# A minibinder interface on an IS630 family transposase

The target is an IS630 family transposase from the Terrabacteria group, possibly a single domain of the full protein.

Target sequence: MAGHGAWARRRSWHGHSGRGATGSSPKKKSLIATERDPEQRAAWHQDQARLVADDLVFLDETSTQITLTRRHGRAPRGHRLVAAVPRNHGRNVTCLAALRTTGVGPSLVFEGALNGPVFAQWVRTQLVPTLRPGQIVILDNLNVHKAPEARRAIEAAGCQLRFLPAYSPDFNPIELVFSRLKTHLRTIAARTVDALMTAIGDGLNAVTATDARNCVRHAGYS

The binder is a miniprotein of 89 residues.

Starting sequence: QRRFRLKFRDIFIVRLDDDDDDDNDDFLSFLLDLRLLYRRFRRSDDKEAARDEYRRFGRRNRSKIERFLRKGPRARVFIAEFGSRFEER

Modelled complex:
Amino acid sequence: MAGHGAWARRRSWHGHSGRGATGSSPKKKSLIATERDPEQRAAWHQDQARLVADDLVFLDETSTQITLTRRHGRAPRGHRLVAAVPRNHGRNVTCLAALRTTGVGPSLVFEGALNGPVFAQWVRTQLVPTLRPGQIVILDNLNVHKAPEARRAIEAAGCQLRFLPAYSPDFNPIELVFSRLKTHLRTIAARTVDALMTAIGDGLNAVTATDARNCVRHAGYS
Amino acid sequence: QRRFRLKFRDIFIVRLDDDDDDDNDDFLSFLLDLRLLYRRFRRSDDKEAARDEYRRFGRRNRSKIERFLRKGPRARVFIAEFGSRFEER
């Protein structure tokens, strides 16, 4: 297990400067300057020094799609491969995951978009049974994450729920995991949903405790 | 050693049938309940009592299960696989 940190230790400063690391579209960065609240971000930055990394549980979701076949523009001259052109590739595959200093925790991989009811059900049935009193569950500030049933389940377990400042993925270390996952998925270039889901599972399973702690430390927690 | 086993068992991958979003959400929520029940079964010192809880869960959800069995082949595989796992020692 020692030495497997290359997955998370590879050019740590690249992970922060890498545009694919956000998982969010690059277009949102041009808007972030007008919608970020500097005071909320400064307060969070101060809180990071007071948080105990081993008590933190970071949640986030990301979506991905199968790799489509090239269109007719790259087809051999004189051929019409209409039957070979993929139809609609179907839905996005959502990966909802938890990150702790010990590795990737409970995760859900499914076709479709995440909504409040499914999120709350996953929290109640999959996340909360893995929590211990005193842990802090940290999420980005999205409406899907504000389902009251999810908050109640976390608090009933003796844990806290905290939301990151708006537009602050840099404070969520799971974004580093998703960035590495998406690089892995681009290499695999899965052409079917089954292959894509297998690749996601393999990518999450590859995260070591060393990798996870490095991601958490890199995001500013100790 | 235990942390590695727990990590590898925490990922739940659900391949859904091509169906409407509401029915897929209901099925996913049902599978999440079933997975929780299975986790409790695995950790139980009294496997027979835990199997009885699973059977009771099945009886409480009989009409829902019958609907999901008509949903498609992937739903049928999931339901059968969980049933098989509850019968393992």
């Amino acid at each position: 297990m020692a030495g497997h940190g290359a997955w998370a230790r590879r050019r740590s400063w690249h992970g922060h400067s890498g545009r694919g690391a956000t998982g969010s579209s690059p277009k949102k960065k041009s808007l972030i300057a007008t919608e970020r609240d500097p005071e909320q971000r400064a307060a969070w930055h101060q809180d990071q020094a007071r948080l105990v990394a081993d008590d933190l549980v970071f949640l986030d979701e990301t979506s991905t799609q199968i790799t489509l076949t090239r269109r007719h523009g790259r087809a051999p001259r004189g051929h019409r491969l209409v039957a070979a052109v993929p139809r609609n590739h179907g839905r996005n595959v959502t990966c909802l995951a938890a990150l702790r200093t010990t590795g990737v925790g409970p995760s859900l991989v499914f076709e479709g978009a995440l909504n409040g009811p499914v999120f709350a059900q996953w929290v109640r049935t999959q996340l909360v049974p893995t929590l211990r009193p005193g842990q802090i569950v940290i999420l980005d500030n999205l409406n899907v994450h504000k389902a009251p049933e999810a908050r109640r389940a976390i608090e009933a377990a003796g844990c806290q729920l905290r939301f990151l400042p708006a537009y602050s993925p840099d404070f969520n270390p799971i974004e580093l995991v998703f960035s590495r996952l998406k690089t892995h998925l681009r290499t695999i270039a899965a052409r079917t949903v089954d292959a894509l889901m297998t690749a996601i599972g393999d990518g999450l399973n590859a995260v070591t405790a060393t990798d996870a702690r490095n991601c958490v430390r890199h995001a500013g927690y100790s | 050693q235990r942390r590695f086993r727990l990590k590898f068992r925490d990922i739940f991958i659900v391949r859904l049938d091509d169906d409407d979003d509401d029915d897929n959400d209901d099925f996913l929520s049902f599978l999440l309940d079933l997975r929780l029940l299975y986790r409790r079964f695995r950790r139980s010192d009294d496997k027979e009592a835990a199997r009885d809880e699973y059977r009771r869960f099945g009886r409480r959800n009989r009409s829902k299960i019958e609907r999901f069995l008509r949903k498609g082949p992937r739903a049928r595989v999931f339901i059968a696989e969980f049933g098989s796992r509850f019968e393992e020692r």

The site comprises a target strand, Val104 to Glu111, and helical surfaces spanning Pro117 to Thr130 and Asp194 to Asn205. The binder pairs its first strand with the target strand and lays its first helix across Val118, Gln121 and Gln126. Throughout, residues numbered above 89 belong to the target and the others to the binder.

Each candidate is made from, and compared with, the best design so far, called the parent sequence. All structures and shifts in binding described here come from computation, not experiment.

## The strand's adjoining loop and the first helix

The first candidate carries I11T/R15F/L16F. In the starting binder, Ile11 rests against target Ser107 and Leu204. In the following loop, Arg15 forms salt bridges with Glu111 and Asp194 and touches Val193 and Met197, while Leu16 grazes Glu111. Predicted affinity rises, and this becomes the parent sequence. Thr11 keeps only Ser107, Phe15 lies against Asp194 and Met197, and Phe16 covers Phe110 and Glu111. Aromatic packing may more than repay the lost salt bridges, although no mutation can be credited alone.

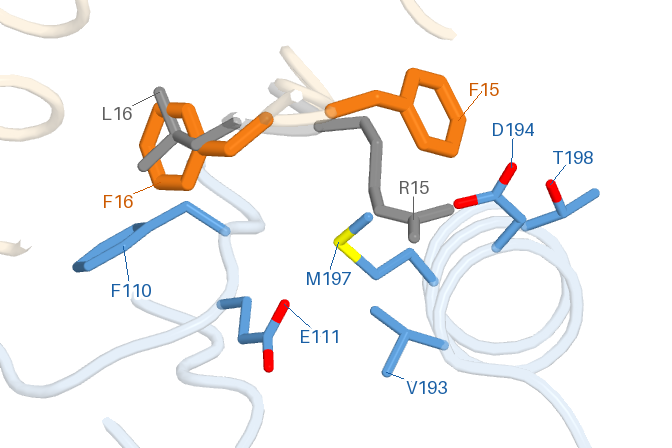
R15F and L16F near target Phe110, Glu111, Asp194 and Met197, with old side chains gray, new ones orange and target residues blue. Here and below, any dashes link polar atoms that lie close in one sampled model; a bond that most other predictions lack is treated as absent in the text.

D25E/S29I/R74K alters the first and third helices. Binder Asp25 hydrogen bonds to Asn115 and touches Val118, Ser29 meets Gln121 through packing and a backbone hydrogen bond, and Arg74 pairs with Asp194. The candidate outperforms the parent sequence in silico, and all three mutations are carried forward. The new residues keep the same partners, so the contacts do not explain the gain. Glutamate and isoleucine may suit a helix better than aspartate and serine.

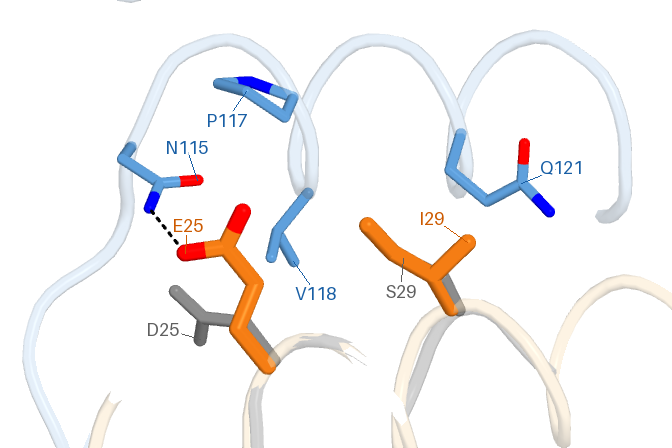
D25E and S29I beside target Asn115, Val118 and Gln121.

In L28Y/D33N/R35P, every mutation falls within the first helix. Leu28 nestles among target Leu108, Phe110 and Val118, Asp33 bonds to Gln121 and pairs with Arg124, and Arg35 hydrogen bonds to Gln126. The predicted effect is strongly negative, and the binder cannot be placed reliably. Proline may break the helix, tyrosine may crowd a nonpolar patch, and asparagine lacks the charge for a salt bridge.

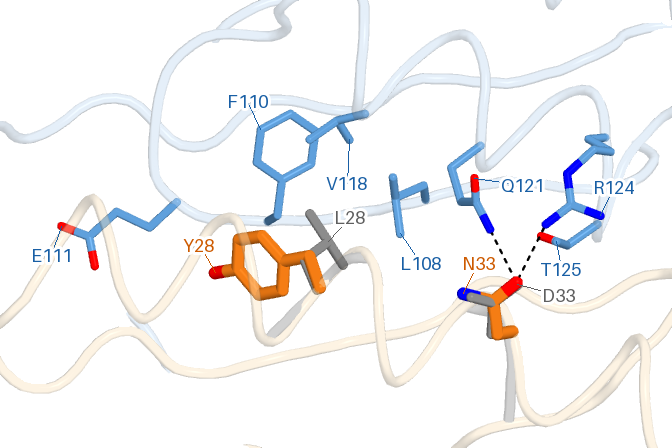
L28Y and D33N with target Leu108, Phe110, Gln121 and Arg124.

## Both sides of target Leu108

D10P/L32Y/L36F involves the loop before the strand as well as the helix. Asp10 touches Gly105 and pairs its backbone with Ser107. Leu32 sits among Leu108, Gln121, Trp122 and Gln126, and Leu36 leans on Thr125. This candidate ranks far worse, with no dependable bound structure. Proline cannot donate a backbone hydrogen bond, and the aromatic rings may be too bulky for the helix to seat.

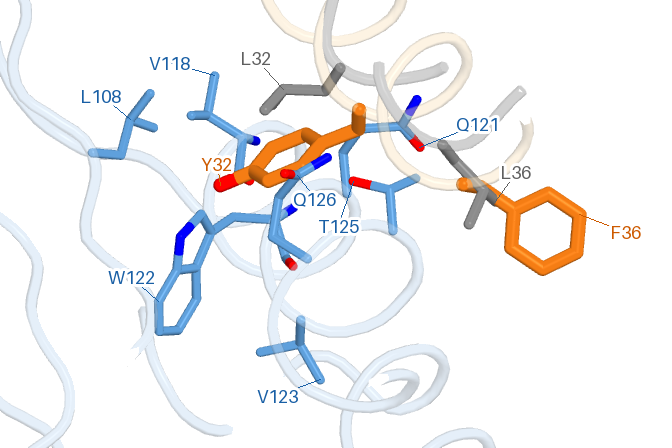
L32Y and L36F, laid onto the earlier design's pose, near target Leu108, Trp122 and Thr125.

The next combination is D10Y/F12H/R35H. Asp10 and Phe12 both bond to the backbone of Ser107, with Phe12 also bonding to Val109 and covering Leu108, while Arg35 engages Gln126. The modelled interaction gets much weaker. His35 retains Gln126, but the binder shifts: Tyr10 moves to Asn205, His12 moves toward Met197 and Gly201, and Val14 loses its bond to Val109. The mutations at 10 and 12 may unsettle the alignment of the paired strands.

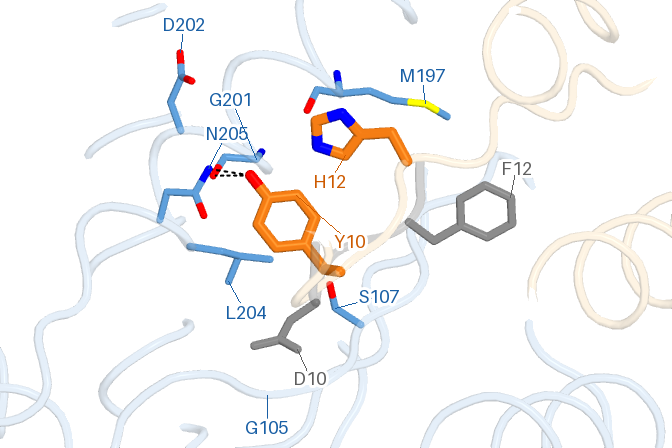
D10Y and F12H with target Ser107, Met197, Gly201 and Asn205.

L28Y/L32F/D33P replaces both helical leucines that touch target Leu108, along with the aspartate that pairs with Arg124. Predicted affinity falls sharply, and the binding geometry is uncertain. A proline within the helix could suffice to explain this, so the cost of the larger rings cannot be judged separately.

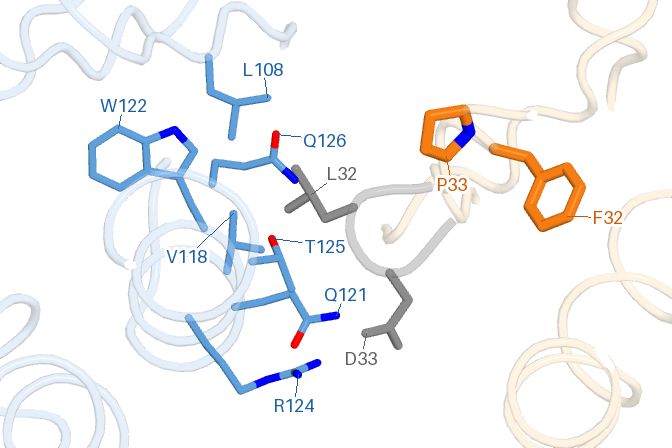
L32F and D33P, superimposed on the earlier design's pose, beside target Leu108, Gln121 and Arg124.

With D10H/F12L/F15W, the mutations affect Asp10 by Gly105, Phe12 over Leu108, and Phe15 against Asp194 and Met197. The candidate underperforms by a wide margin in silico. Yet those contacts persist, His10 adds a bond to the Val104 backbone, and Trp15 reaches Val193. Elsewhere, Lys74 loses its salt bridge to Asp194 and Glu25 leaves Val118. Tryptophan may displace the lysine, or leucine may cover Leu108 less fully; added contacts need not mean a better fit.

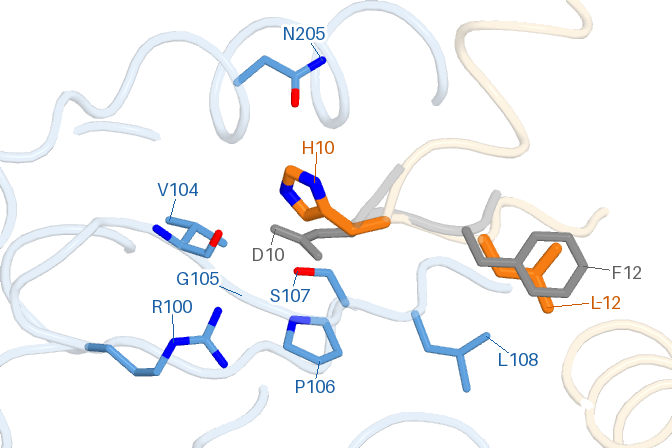
D10H and F12L along target Val104, Gly105, Ser107 and Leu108.

D10S/I13Y/F16I changes Asp10 at the entry to the strand, Ile13 between target Val109 and Met197, and Phe16 against Phe110 and Glu111. The result ranks much worse. Tyr13 extends to Gly201 and Asp18 gains a salt bridge with Arg91, but Ser10 loses Gly105 and Ile16 only brushes Glu111. The helix also loosens, with Leu28 leaving Leu108. Removing the ring at 16 and adding bulk at 13 could each contribute.

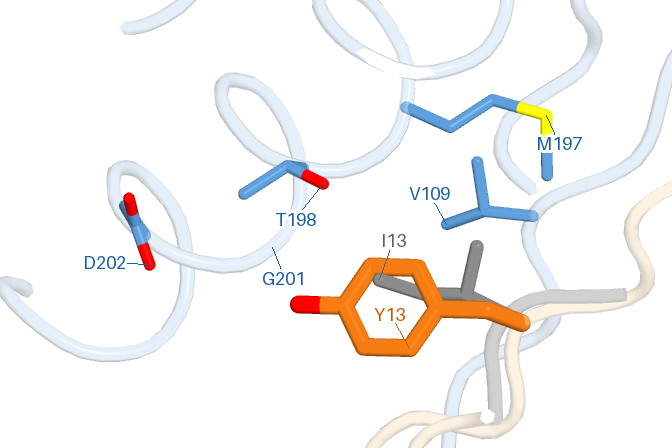
I13Y among target Val109, Met197 and Gly201.

## The helix face and the rim of the site

In the parent sequence, Arg9 lies at the edge of contact with Asn205, Glu25 meets Asn115 and Val118, and Leu32 fits beside Trp122. Mutating them as R9K/E25G/L32Y has a large negative predicted effect and leaves no trustworthy placement. Glycine probably destabilizes the helix, and tyrosine may again exceed the space at 32.

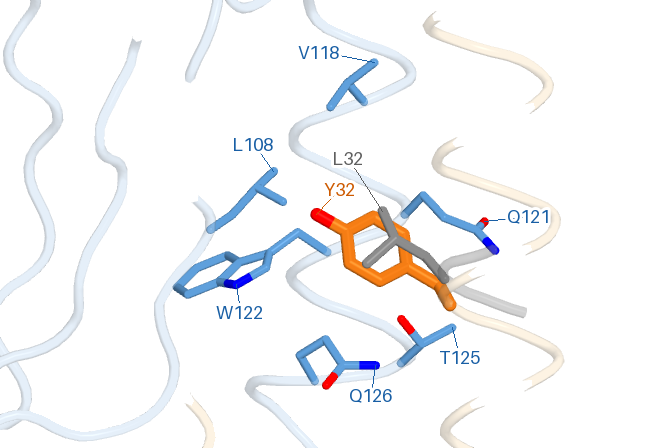
L32Y near target Leu108, Gln121, Trp122 and Gln126.

R9Q/D10N/L36N puts amide side chains where the binder skims Asn205, follows Gly105 and Ser107, and touches Thr125. Predicted affinity is essentially unchanged, and the parent sequence is retained. Asn10 preserves the backbone pairing and adds a bond to Val104, Asn36 still meets Thr125, and Ile29 loses its backbone bond to Gln121. These rim positions appear tolerant, unless opposing effects cancel.

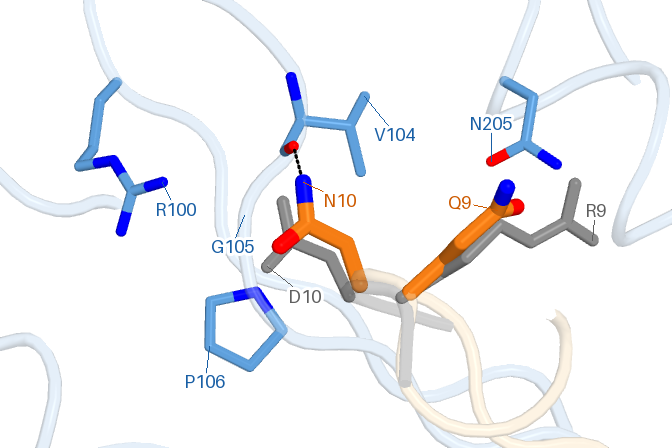
D10N and R9Q beside target Val104, Gly105 and Asn205.

Another candidate, D19Q/L28I/L32D, alters a loop aspartate in faint contact with Arg91 and the two leucines against Leu108. It ranks far below the parent sequence, and its position on the target is unresolved. Burying aspartate beside Leu108 and Trp122 is a likely penalty, and the β-branched isoleucine may fit poorly at 28.

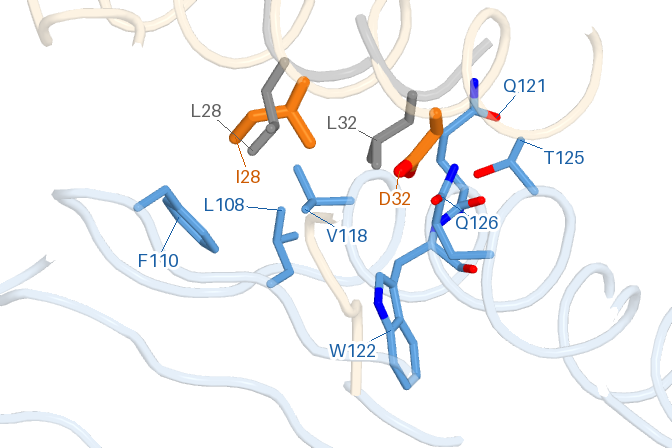
L32D and L28I, placed on the earlier design's pose, with target Leu108, Phe110 and Trp122.

T11R/V14E/L32M combines mutations at Thr11, which touches Ser107, at Val14, whose backbone pairs with Val109, and at Leu32 beside Trp122. The modelled interaction weakens greatly. Met32 keeps most of leucine's contacts, but the binder shifts, Arg11 and Glu14 find no stable partners, and Asp10 and Phe12 lose their backbone bonds. This pattern suggests that the new charges disrupt strand pairing: a side chain can matter even where the contact runs through the backbone.

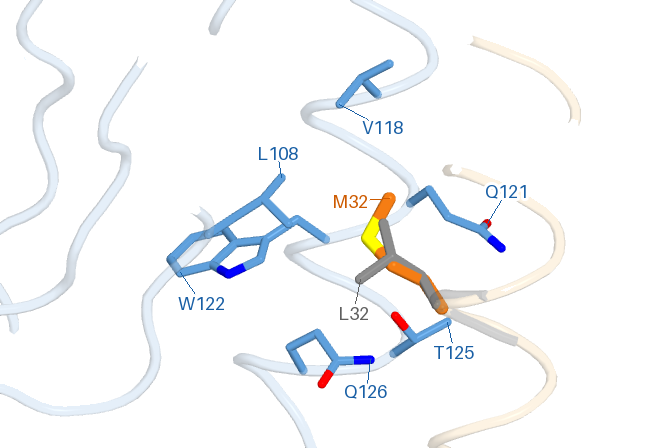
L32M among target Leu108, Gln121, Trp122 and Gln126.

F16M/E25D/L28F restores the starting aspartate next to Asn115 and replaces Phe16 and Leu28, which both touch target Phe110. In silico, the candidate underperforms heavily. Asp25 keeps the contacts of glutamate, whereas Met16 has no lasting contact, Phe28 misses Leu108, and Ile29 loses its bond to Gln121. Poorer packing around Phe110 and Leu108 is a plausible cause.

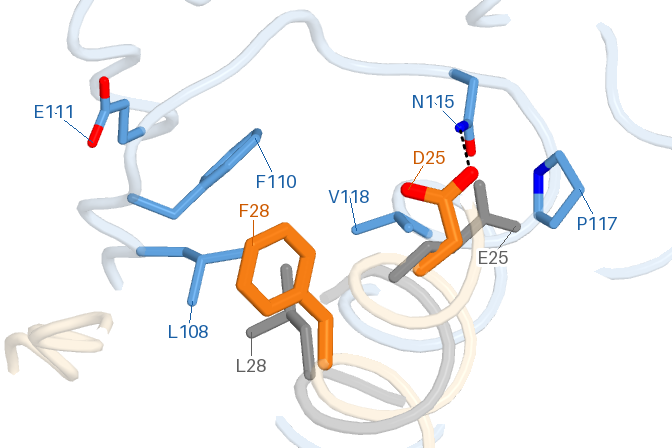
L28F and E25D near target Leu108, Phe110, Asn115 and Val118.

## The target's helical surfaces

F15E/L32E/R39V spans both helical surfaces. Phe15 lies on Asp194 and Met197, Leu32 adjoins Trp122, and Arg39 touches Pro129 and bonds to its backbone. Predicted affinity drops steeply, and no reliable complex emerges. Glu15 may be repelled by Asp194, Glu32 would put charge in a largely nonpolar space, and valine cannot reproduce arginine's side-chain hydrogen bond.

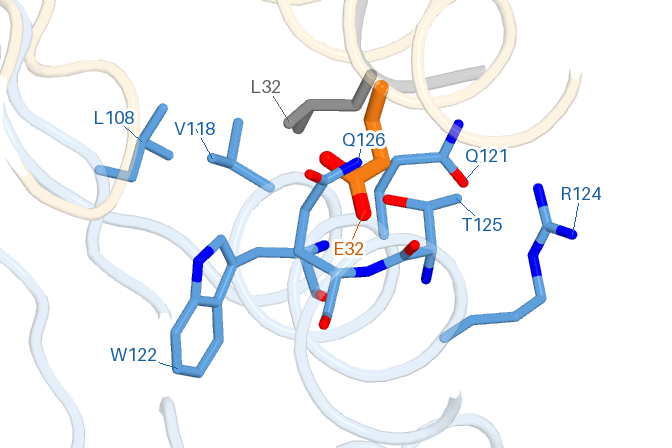
L32E, overlaid on the earlier design's pose, beside target Leu108, Gln121 and Trp122.

For I13R/R39Q/K74H, the original contacts are Ile13 with Val109 and Met197, Arg39 with Pro129, and Lys74 with Asp194. The ranking is far worse. Arg13 takes over the salt bridge to Asp194, His74 disengages, and Gln39 only skims Thr125 and Gln126. The binder moves, taking Phe15 off Asp194 and Met197 and Phe16 off Phe110. The new salt bridge seems to come at the expense of aromatic packing.

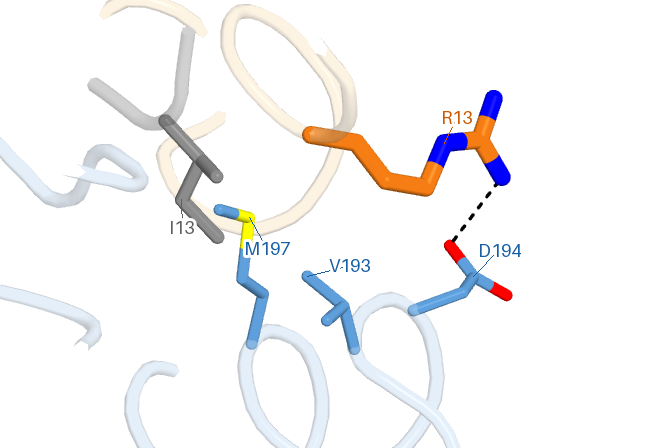
I13R, with the old binder laid onto the new pose, near target Val193, Asp194 and Met197.

V14I/D19K/L32W modifies Val14 opposite Val109, Asp19 at the fringe of Arg91, and Leu32 between Leu108 and Trp122. The predicted effect is large and negative, with no well-defined binding mode. Tryptophan probably overfills the space at 32, although repulsion between Lys19 and Arg91 or extra bulk at 14 cannot be excluded.

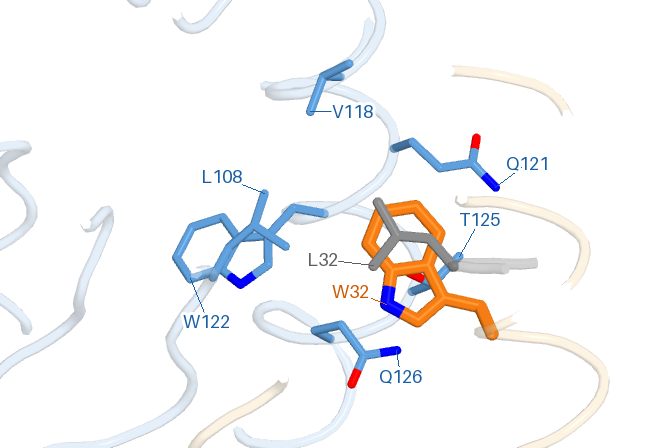
L32W with target Leu108, Gln121, Trp122 and Gln126.

## The interface as a whole

The best design overall is the second candidate, which carries I11T/R15F/L16F/D25E/S29I/R74K. It ranks better than the start, and its interface is predicted with confidence.

Final sequence: QRRFRLKFRDTFIVFFDDDDDDDNEDFLIFLLDLRLLYRRFRRSDDKEAARDEYRRFGRRNRSKIERFLRKGPKARVFIAEFGSRFEER

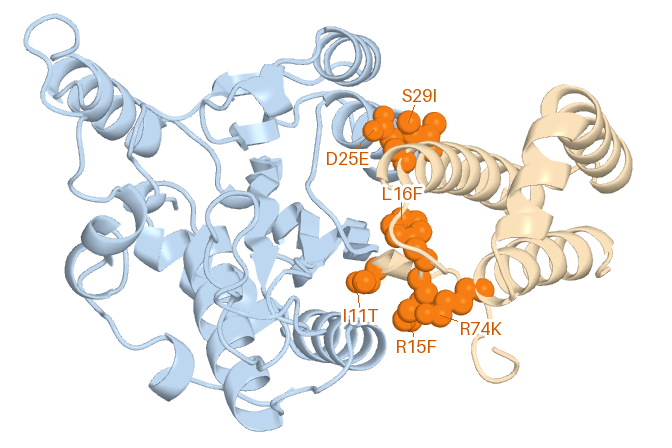
The final complex, with the target pale blue, the binder pale orange and side chains that differ from the start as orange spheres.

The predictions favor a binder whose residues 10, 12 and 14 pair through their backbones with target Ser107 and Val109, supported by nonpolar Phe12, Ile13 and Val14. They also favor phenylalanines at 15 and 16, against Met197 and Phe110. On the helix, leucine appears the best fit at 28 and 32: every candidate replacing either ranks far worse, though always with other mutations present.

Around this core, the favored design places Glu25 by Asn115, Ile29 by Gln121, Asp33 by Arg124, Arg35 by Gln126, Arg39 by Pro129 and Lys74 by Asp194. Positions 9, 10 and 36 seem to accept polar amides. Since no mutation is tested alone, the cautions remain inferences: the predictions disfavor proline or glycine in the first helix, aromatic bulk at 28 or 32, acidic residues at 32, and new charges in the pairing strand.